Engineer: The target is a shikimate kinase from an unclassified Candidatus Omnitrophota bacterium: MRNVVLVGFMGTGKTAVGKELAERLKMKFVDIDDIIEEQQGMEITDIFAKKGEPYFRSVEKGVIKEVSKKTGLIIAAGGGAVIDEENVKNLKSGGIMICLTASPDKILERTKGYVHRPLLNVPDPKRRITELLEKRAQFYARADCQIDTTNLTIEEILQKISEML

The starting design is an 81-residue minibinder: ESLLEMFLDQVLENYADEMDEADRKMMKEFKEGVKNGDLTKEELRSYASKMFDFLEDNDLFEHEQYFIIYLKKEIGFDFNQ

Co-folded model of the target and the binder:
Amino acid sequence: MRNVVLVGFMGTGKTAVGKELAERLKMKFVDIDDIIEEQQGMEITDIFAKKGEPYFRSVEKGVIKEVSKKTGLIIAAGGGAVIDEENVKNLKSGGIMICLTASPDKILERTKGYVHRPLLNVPDPKRRITELLEKRAQFYARADCQIDTTNLTIEEILQKISEML
Amino acid sequence: ESLLEMFLDQVLENYADEMDEADRKMMKEFKEGVKNGDLTKEELRSYASKMFDFLEDNDLFEHEQYFIIYLKKEIGFDFNQ
């Protein structure tokens, strides 16, 4: 069975959707970031501080290449992973890549409680999320399909994914 | 050396081409203040704001997210207060 690759911005539901899809299809769920942390023996936040983003991206590329050789996986990849065209090529070589998206309002709502949320001095965090989505849209367009999750239940999302398999 | 100090070193090293002289001076002063533990709450907020401006201007989204974590973990600073 081909892999199913979920990509998208934070707060779009990749992990929740990926785990439910894996259970429903009796496939294995893997998260690239979890594999990186296990391999490196430290959290990604520590990797960025201790070794820097270029090192992280090199490790990420290596993990994606190896995971993409396997079959029957539901793969969640970080939102920045699709910027590198080699990562996209590897992920698509063994599977279908699906971008989960959501409105800026929904992303802000879903990320308010997370330490990763940009809780800054900026007067308009919705504007910041909107700008980031616009700047990254070209990279998310590299996916085979997109699903807007803003007003969909998890069951509705799973149904749409099933229609794409 | 704290995660925040190491993070500032990584930014200084990896994004030097994106920095003007004011950016470099700000980050070196911020790092020294973190190291010495002598920043007032107002100074910390000022440095953090300037740091976020740099990260935003250069589309370093992951760095923005992780910077919040380092501030909270290392010096107890919370932008929500």
């Amino acid at each position: 069975m081909r892999n199913v690759v979920l990509v998208g911005f934070m707060g779009t539901g990749k992990t929740a959707v990926g785990k439910e899809l894996a259970e429903r299809l009796k496939m294995k769920f893997v998260d690239i970031d979890d594999i990186i942390e296990e391999q490196q023996g430290m959290e990604i936040t520590d990797i960025f501080a201790k070794k820097g983003e270029p090192y992280f991206r090199s490790v990420e590329k290596g993990v994606i290449k190896e995971v993409s050789k396997k079959t029957g996986l539901i793969i969640a990849a970080g939102g920045g992973a699709v910027i590198d065209e080699e990562n996209v090529k590897n992920l698509k070589s063994g599977g279908i890549m699906i971008c989960l998206t959501a409105s800026p309002d929904k992303i802000l709502e879903r990320t308010k409680g997370y330490v990763h949320r940009p809780l800054l001095n900026v007067p308009d965090p919705k504007r910041r999320i909107t700008e980031l989505l616009e700047k990254r849209a070209q990279f998310y367009a590299r996916a085979d399909c997109q699903i807007d999750t803003t007003n969909l239940t998890i069951e509705e999302i799973l149904q749409k994914i099933s229609e794409m398999l | 050396e704290s995660l925040l100090e190491m993070f500032l070193d990584q930014v200084l090293e990896n994004y030097a081409d994106e920095m003007d002289e004011a950016d470099r001076k700000m980050m070196k002063e911020f790092k020294e203040g973190v190291k010495n533990g002598d920043l007032t709450k107002e100074e910390l907020r000022s440095y953090a704001s300037k740091m976020f401006d740099f990260l935003e201007d250069n589309d370093l989204f992951e760095h923005e997210q992780y910077f919040i974590i380092y501030l909270k973990k290392e010096i107890g600073f919370d932008f929500n207060q």

Where do they meet?

Analyst: The binder's first and fourth helices lie against a helical stretch of the target around T45, F48, A49 and E53. The fourth also reaches the target's F9, P118 and L132, near the basic R57, R128, K135 and R136. Every structure and binding change here is a computed prediction, unconfirmed by measurement.

Engineer: What do the binder edits M6→F and E64→S do?

Analyst: M6 rests against the target's A49 and K50, and E64 forms a salt bridge with its R128. The calculation strongly disfavors this variant. F6 keeps the same neighbors, while S64 only hydrogen-bonds to R128. Losing the charge pair may be the cost, which new contacts with the target's L120 and V122 fail to offset.

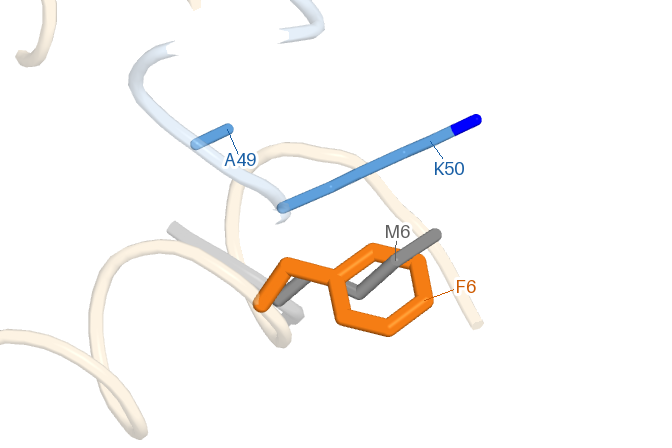
Binder edit M6→F beside target A49 and K50, with the old side chain gray, the new one orange and target residues blue. The close-ups each come from a single predicted structure, whose polar contacts are dashed; the text counts only contacts that most of the models share.

Engineer: How about F61→K with H63→I?

Analyst: F61 nestles among the target's F9, M10 and L132, and H63 meets its F48 and E53. This pair is heavily disfavored, and no reliable binding arrangement emerges. Lysine plausibly suits that greasy patch poorly, and isoleucine offers E53 no polar partner.

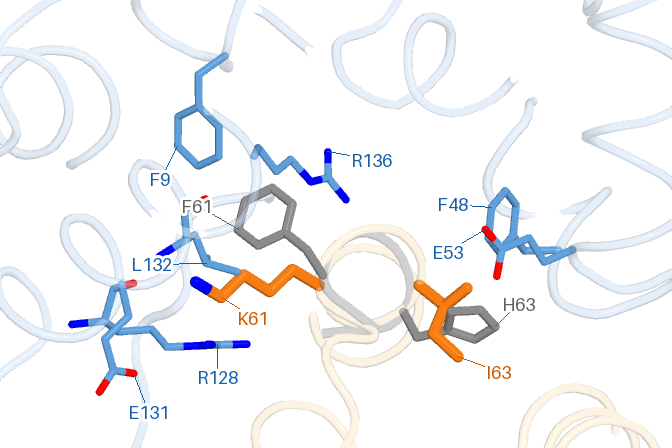
F61→K and H63→I, overlaid on the earlier pose, near target F9, F48, E53 and L132.

Engineer: And E62→K with E64→K?

Analyst: E62 touches the target's F48 and pairs with its R57 and R136, despite the like charge of E53 nearby. E64 pairs with target R128. The calculation goes strongly against the variant and cannot place it with confidence. Reversing both charges probably turns attraction to those arginines into repulsion.

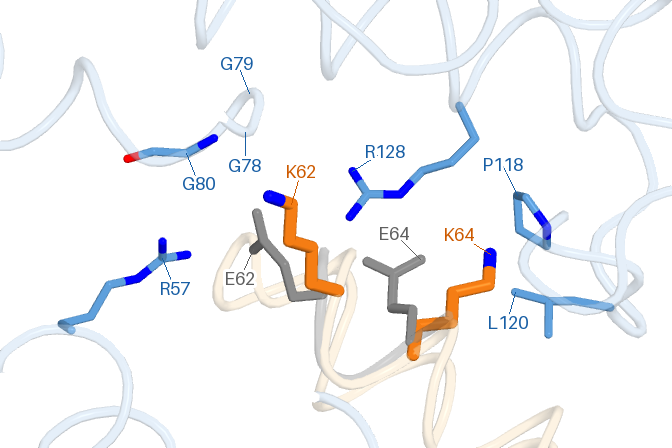
E62→K and E64→K, overlaid on the earlier pose, near target R57, P118 and R128.

Engineer: What happens with M6→W, Q10→H and E56→Q?

Analyst: M6 lies by the target's A49 and K50. Q10 hydrogen-bonds to the backbone of that K50 and touches K51 and G52, while E56 leans on target R128. The combination is strongly disfavored, leaving the binder's position uncertain. Histidine may not reproduce glutamine's backbone bond, but the three effects cannot be separated.

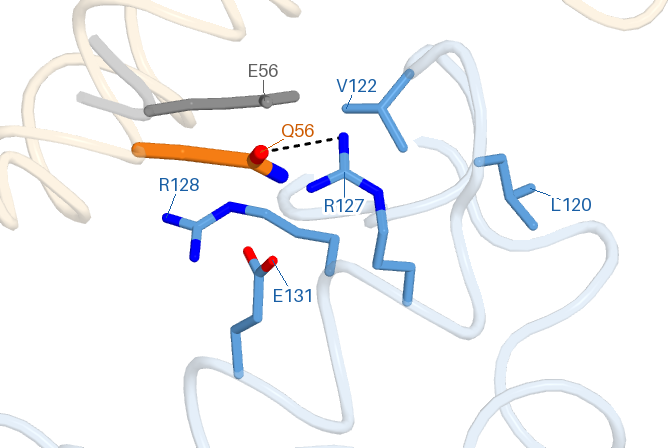
E56→Q near target R127, R128 and E131.

Engineer: Take Y15→R with D59→Q.

Analyst: Y15 hydrogen-bonds to the target's E53, and the loop residue D59 forms a salt bridge with its K135. Again the calculation disfavors the variant by a wide margin, with no dependable docking. Neutral glutamine cannot supply that salt bridge, which may contribute.

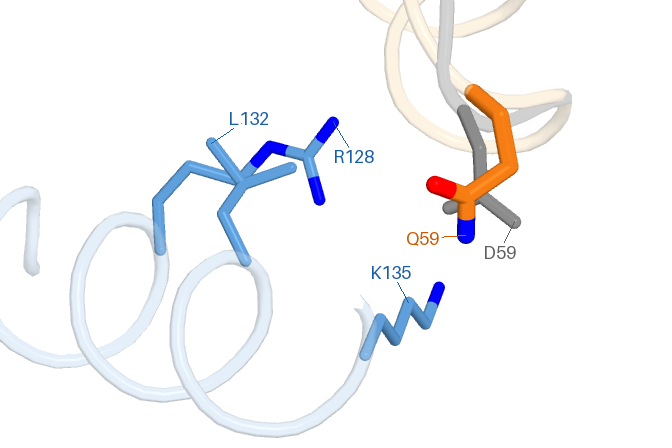
D59→Q, overlaid on the earlier pose, near target R128, L132 and K135.

Engineer: What about L3→A and Y15→I?

Analyst: L3 covers the target's D46, A49 and K50, and Y15 bonds to its E53. These edits are sharply disfavored. A3 only grazes A49, and I15 makes no lasting target contact. The first helix probably loses too much grip, even though the binder gains contacts with target L119, V122 and P123.

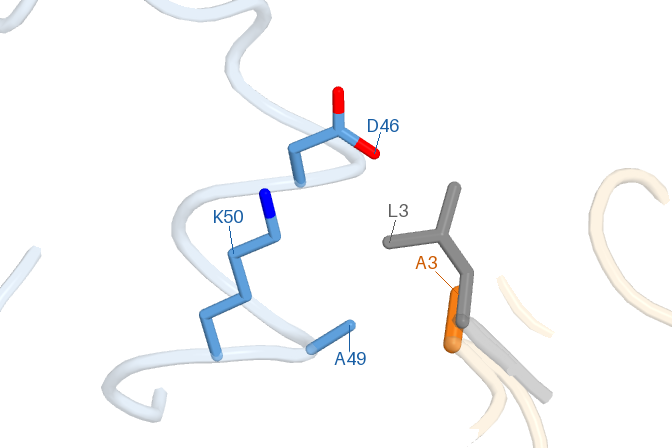
L3→A beside target D46, A49 and K50.

Engineer: Suppose we combine Q10→N, E56→Y and Y70→E.

Analyst: Q10 bonds to the target's K50 backbone, and E56 touches its R128. Y70 lies over target T45 and A49 and hydrogen-bonds to their backbone. The result is strongly disfavored, with no trustworthy model of the complex. Asparagine has less reach than glutamine, and glutamate lacks tyrosine's ring and hydroxyl, so backbone bonds may suffer at both places.

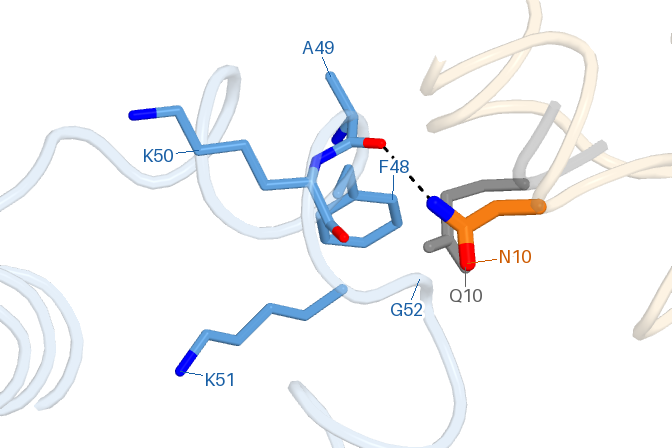
Q10→N beside the target stretch from F48 to G52.

Engineer: And E56→Y with Q65→M?

Analyst: E56 sits against the target's R128, while Q65 only brushes its M10 and P118. The calculation favors this variant, which becomes the current lead. Y56 lies along target R128 and E131, hydrogen-bonding to the latter, and M65 settles onto P118. Binder F61 also gains target L119, and binder N80 gains N121. Both new side chains plausibly fill out the interface, though neither can take sole credit. The previous variant's setback now seems more likely to come from Q10→N or Y70→E.

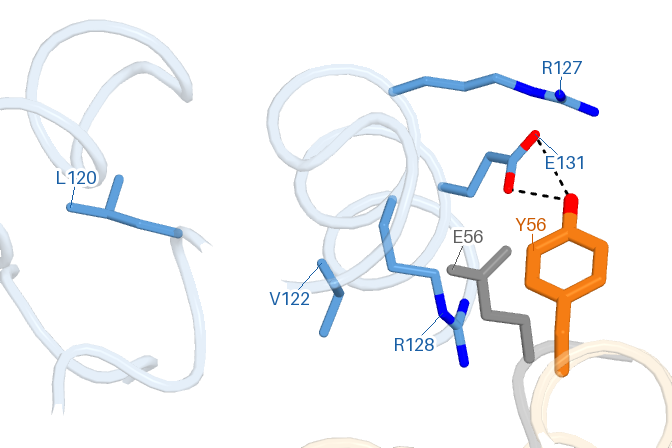
E56→Y near target R127, R128 and E131.

Engineer: From that lead, what do E64→R and Y70→A do?

Analyst: E64 has its salt bridge to the target's R128, and Y70 holds its T45 and A49. The pair is heavily disfavored, and the binder finds no convincing placement. Arginine would face another arginine, while alanine gives up the ring and its backbone bonds. Either could explain it.

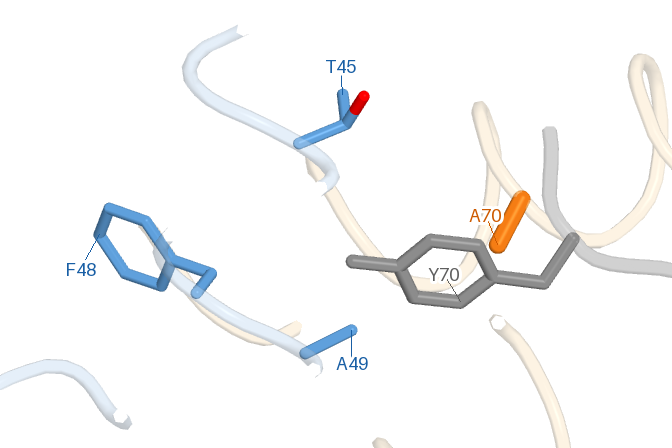
Y70→A beside target T45, F48 and A49.

Engineer: How do S2→T and F79→Y fare?

Analyst: S2 has no persistent target contact, and F79, in the binder's tail, rests on the target's P123. This variant is favored by the calculation and takes over as the current lead. T2 still stays clear of the target, and Y79 only skims its N121 and P123. The contacts do not explain the gain.

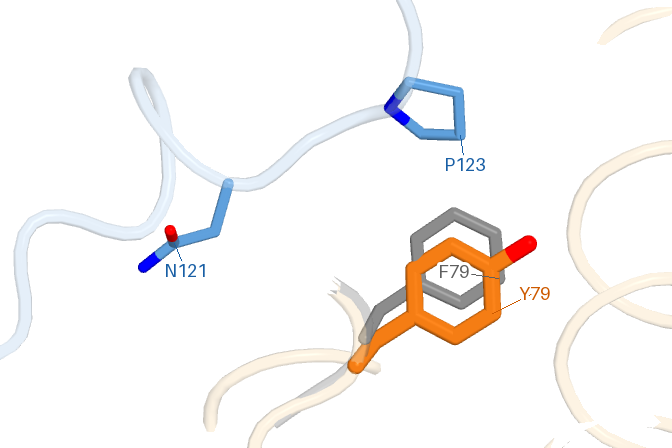
F79→Y near target N121 and P123.

Engineer: What of M6→E with E64→A?

Analyst: M6 touches the target's A49 and K50, and E64 both leans on and pairs with its R128. The calculation strongly disfavors the change. E6 keeps A49 and forms a salt bridge with K50, but A64 loses touch with the target. Binder Y56 also loses its bond to target E131, and binder F61 its contact with R128. Removing E64 may unsettle this region, although binder D53 picks up a salt bridge to R128.

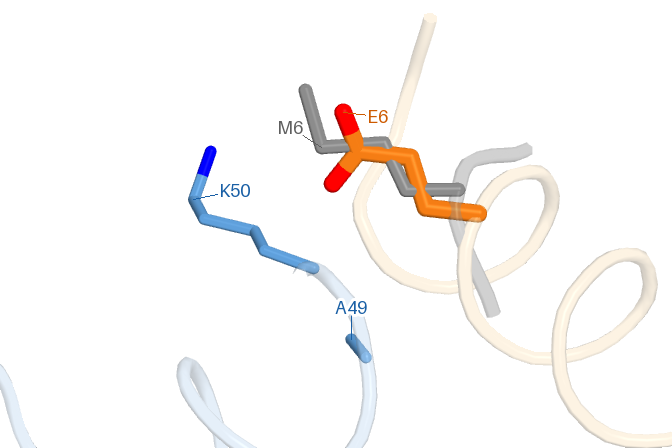
M6→E beside target A49 and K50.

Engineer: And Q10→N with F61→D?

Analyst: Q10 bonds to the target's K50 backbone and touches its K51 and G52. F61 now sits among target F9, L119, R128 and L132. The variant is disfavored by a large margin. N10 bonds to the A49 backbone instead and retains G52. D61 keeps only L132 and pairs with target R136, while binder E62 loses its own bridge to R136 and binder D59 loses close contact with K135. Aspartate apparently abandons much of the hydrophobic patch just to take a neighbor's partner.

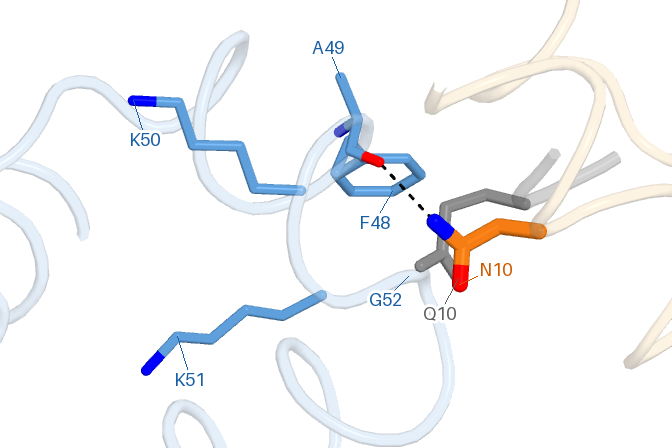
Q10→N beside target F48, A49, K50, K51 and G52.

Engineer: Consider M6→E, H63→N and I68→G.

Analyst: M6 contacts the target's A49 and K50, H63 its F48 and E53, and I68 its P118, N121 and V122. The calculation favors this set, making it the current lead. E6 pairs with K50, N63 keeps F48 and hydrogen-bonds to E53, and G68 hardly reaches N121. Binder F52 gains target V122, and binder I69 gains H116. Binder Q10 moves its backbone bond from K50 to F48, and binder Y15 releases E53.

The new polar pairings may outweigh the lost contacts, though no edit is isolated. Since M6→E is tolerated here, E64→A looks the likelier problem in that earlier pair.

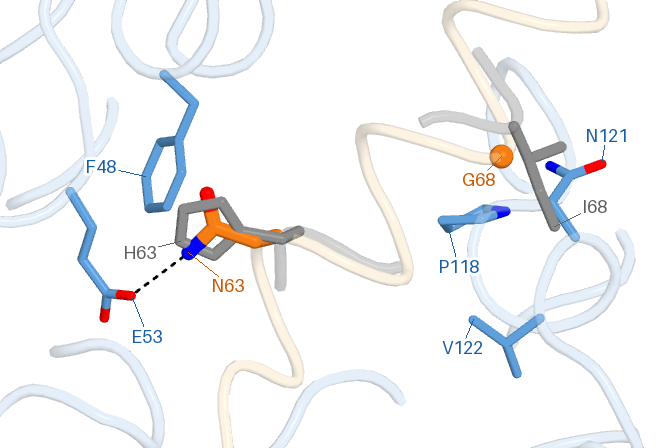
H63→N and I68→G near target F48, E53, P118, N121 and V122.

Engineer: What comes of E64→L, K73→A and N80→R?

Analyst: E64 pairs with the target's R128, K73 touches its H116, and N80 now hydrogen-bonds to the backbone of its L120 and V122. Together the edits are strongly disfavored. L64 contacts V122 instead, A73 no longer holds the target, and R80 only grazes the L120 to V122 stretch. The bridge from binder E6 to target K50 disappears too. Giving up specific polar links for loose contact is the likely cost.

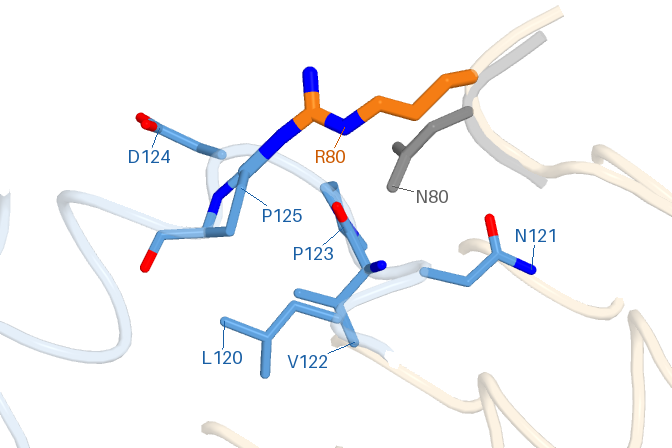
N80→R beside the target stretch from L120 to P125.

Engineer: And Y66→I with I69→G?

Analyst: Y66 lies across the target's I44, T45 and F48, and I69 against its H116 and P118. This is disfavored by the calculation, though less severely than the other setbacks. I66 keeps T45 and F48 but misses I44, and G69 scarcely meets P118. Binder M65 also loses P118, and binder F61 loses target L119. The smaller side chains probably loosen the fit, despite a new bond from binder Y70 to target D46.

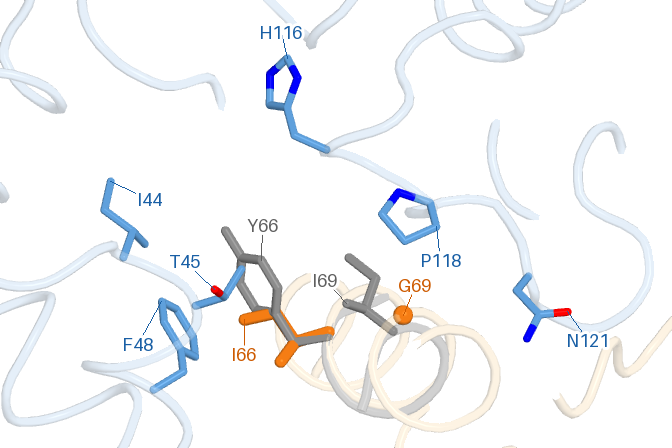
Y66→I and I69→G near target I44, T45, F48, H116 and P118.

Engineer: Which design comes out best overall?

Analyst: The current lead, carrying S2→T, M6→E, E56→Y, H63→N, Q65→M, I68→G and F79→Y. The calculation strongly favors it over the start and models its interface with confidence.

Its sequence is: ETLLEEFLDQVLENYADEMDEADRKMMKEFKEGVKNGDLTKEELRSYASKMFDFLYDNDLFENEMYFGIYLKKEIGFDYNQ

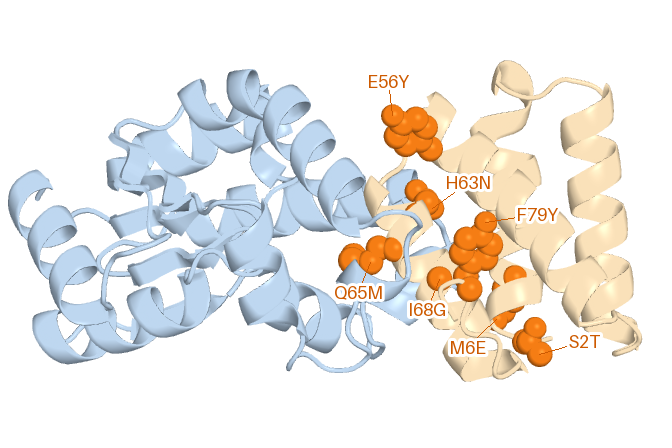
The final complex, with the target pale blue, the binder pale orange and side chains that differ from the start as orange spheres.

Engineer: So what does this target want from a binder?

Analyst: The predictions favor a fourth helix that combines large hydrophobic side chains with well-placed acids, though every variant bundles edits, so individual roles are inferred. Binder F61 fills the target's F9, L119 and L132 patch. Tyrosines at binder positions 66 and 70 cover the target surface around T45, with Y70 bonding to its backbone, and binder M65 and I69 meet target P118. Acids belong at binder positions 59, 62 and 64, facing target K135, the R57 and R136 pair, and R128 respectively. Every variant replacing E64 is strongly disfavored.

Around that core, the favored binder has L3 against target A49, E6 opposite K50, Y56 along R128 and E131, and N63 bonding to E53, while Q10 and N80 reach the target's backbone. Binder position 68 can do without bulk. The predictions argue against a charge at binder position 61, positive side chains facing the target's arginines, and trimming the side chains at binder positions 3, 66, 69 and 70.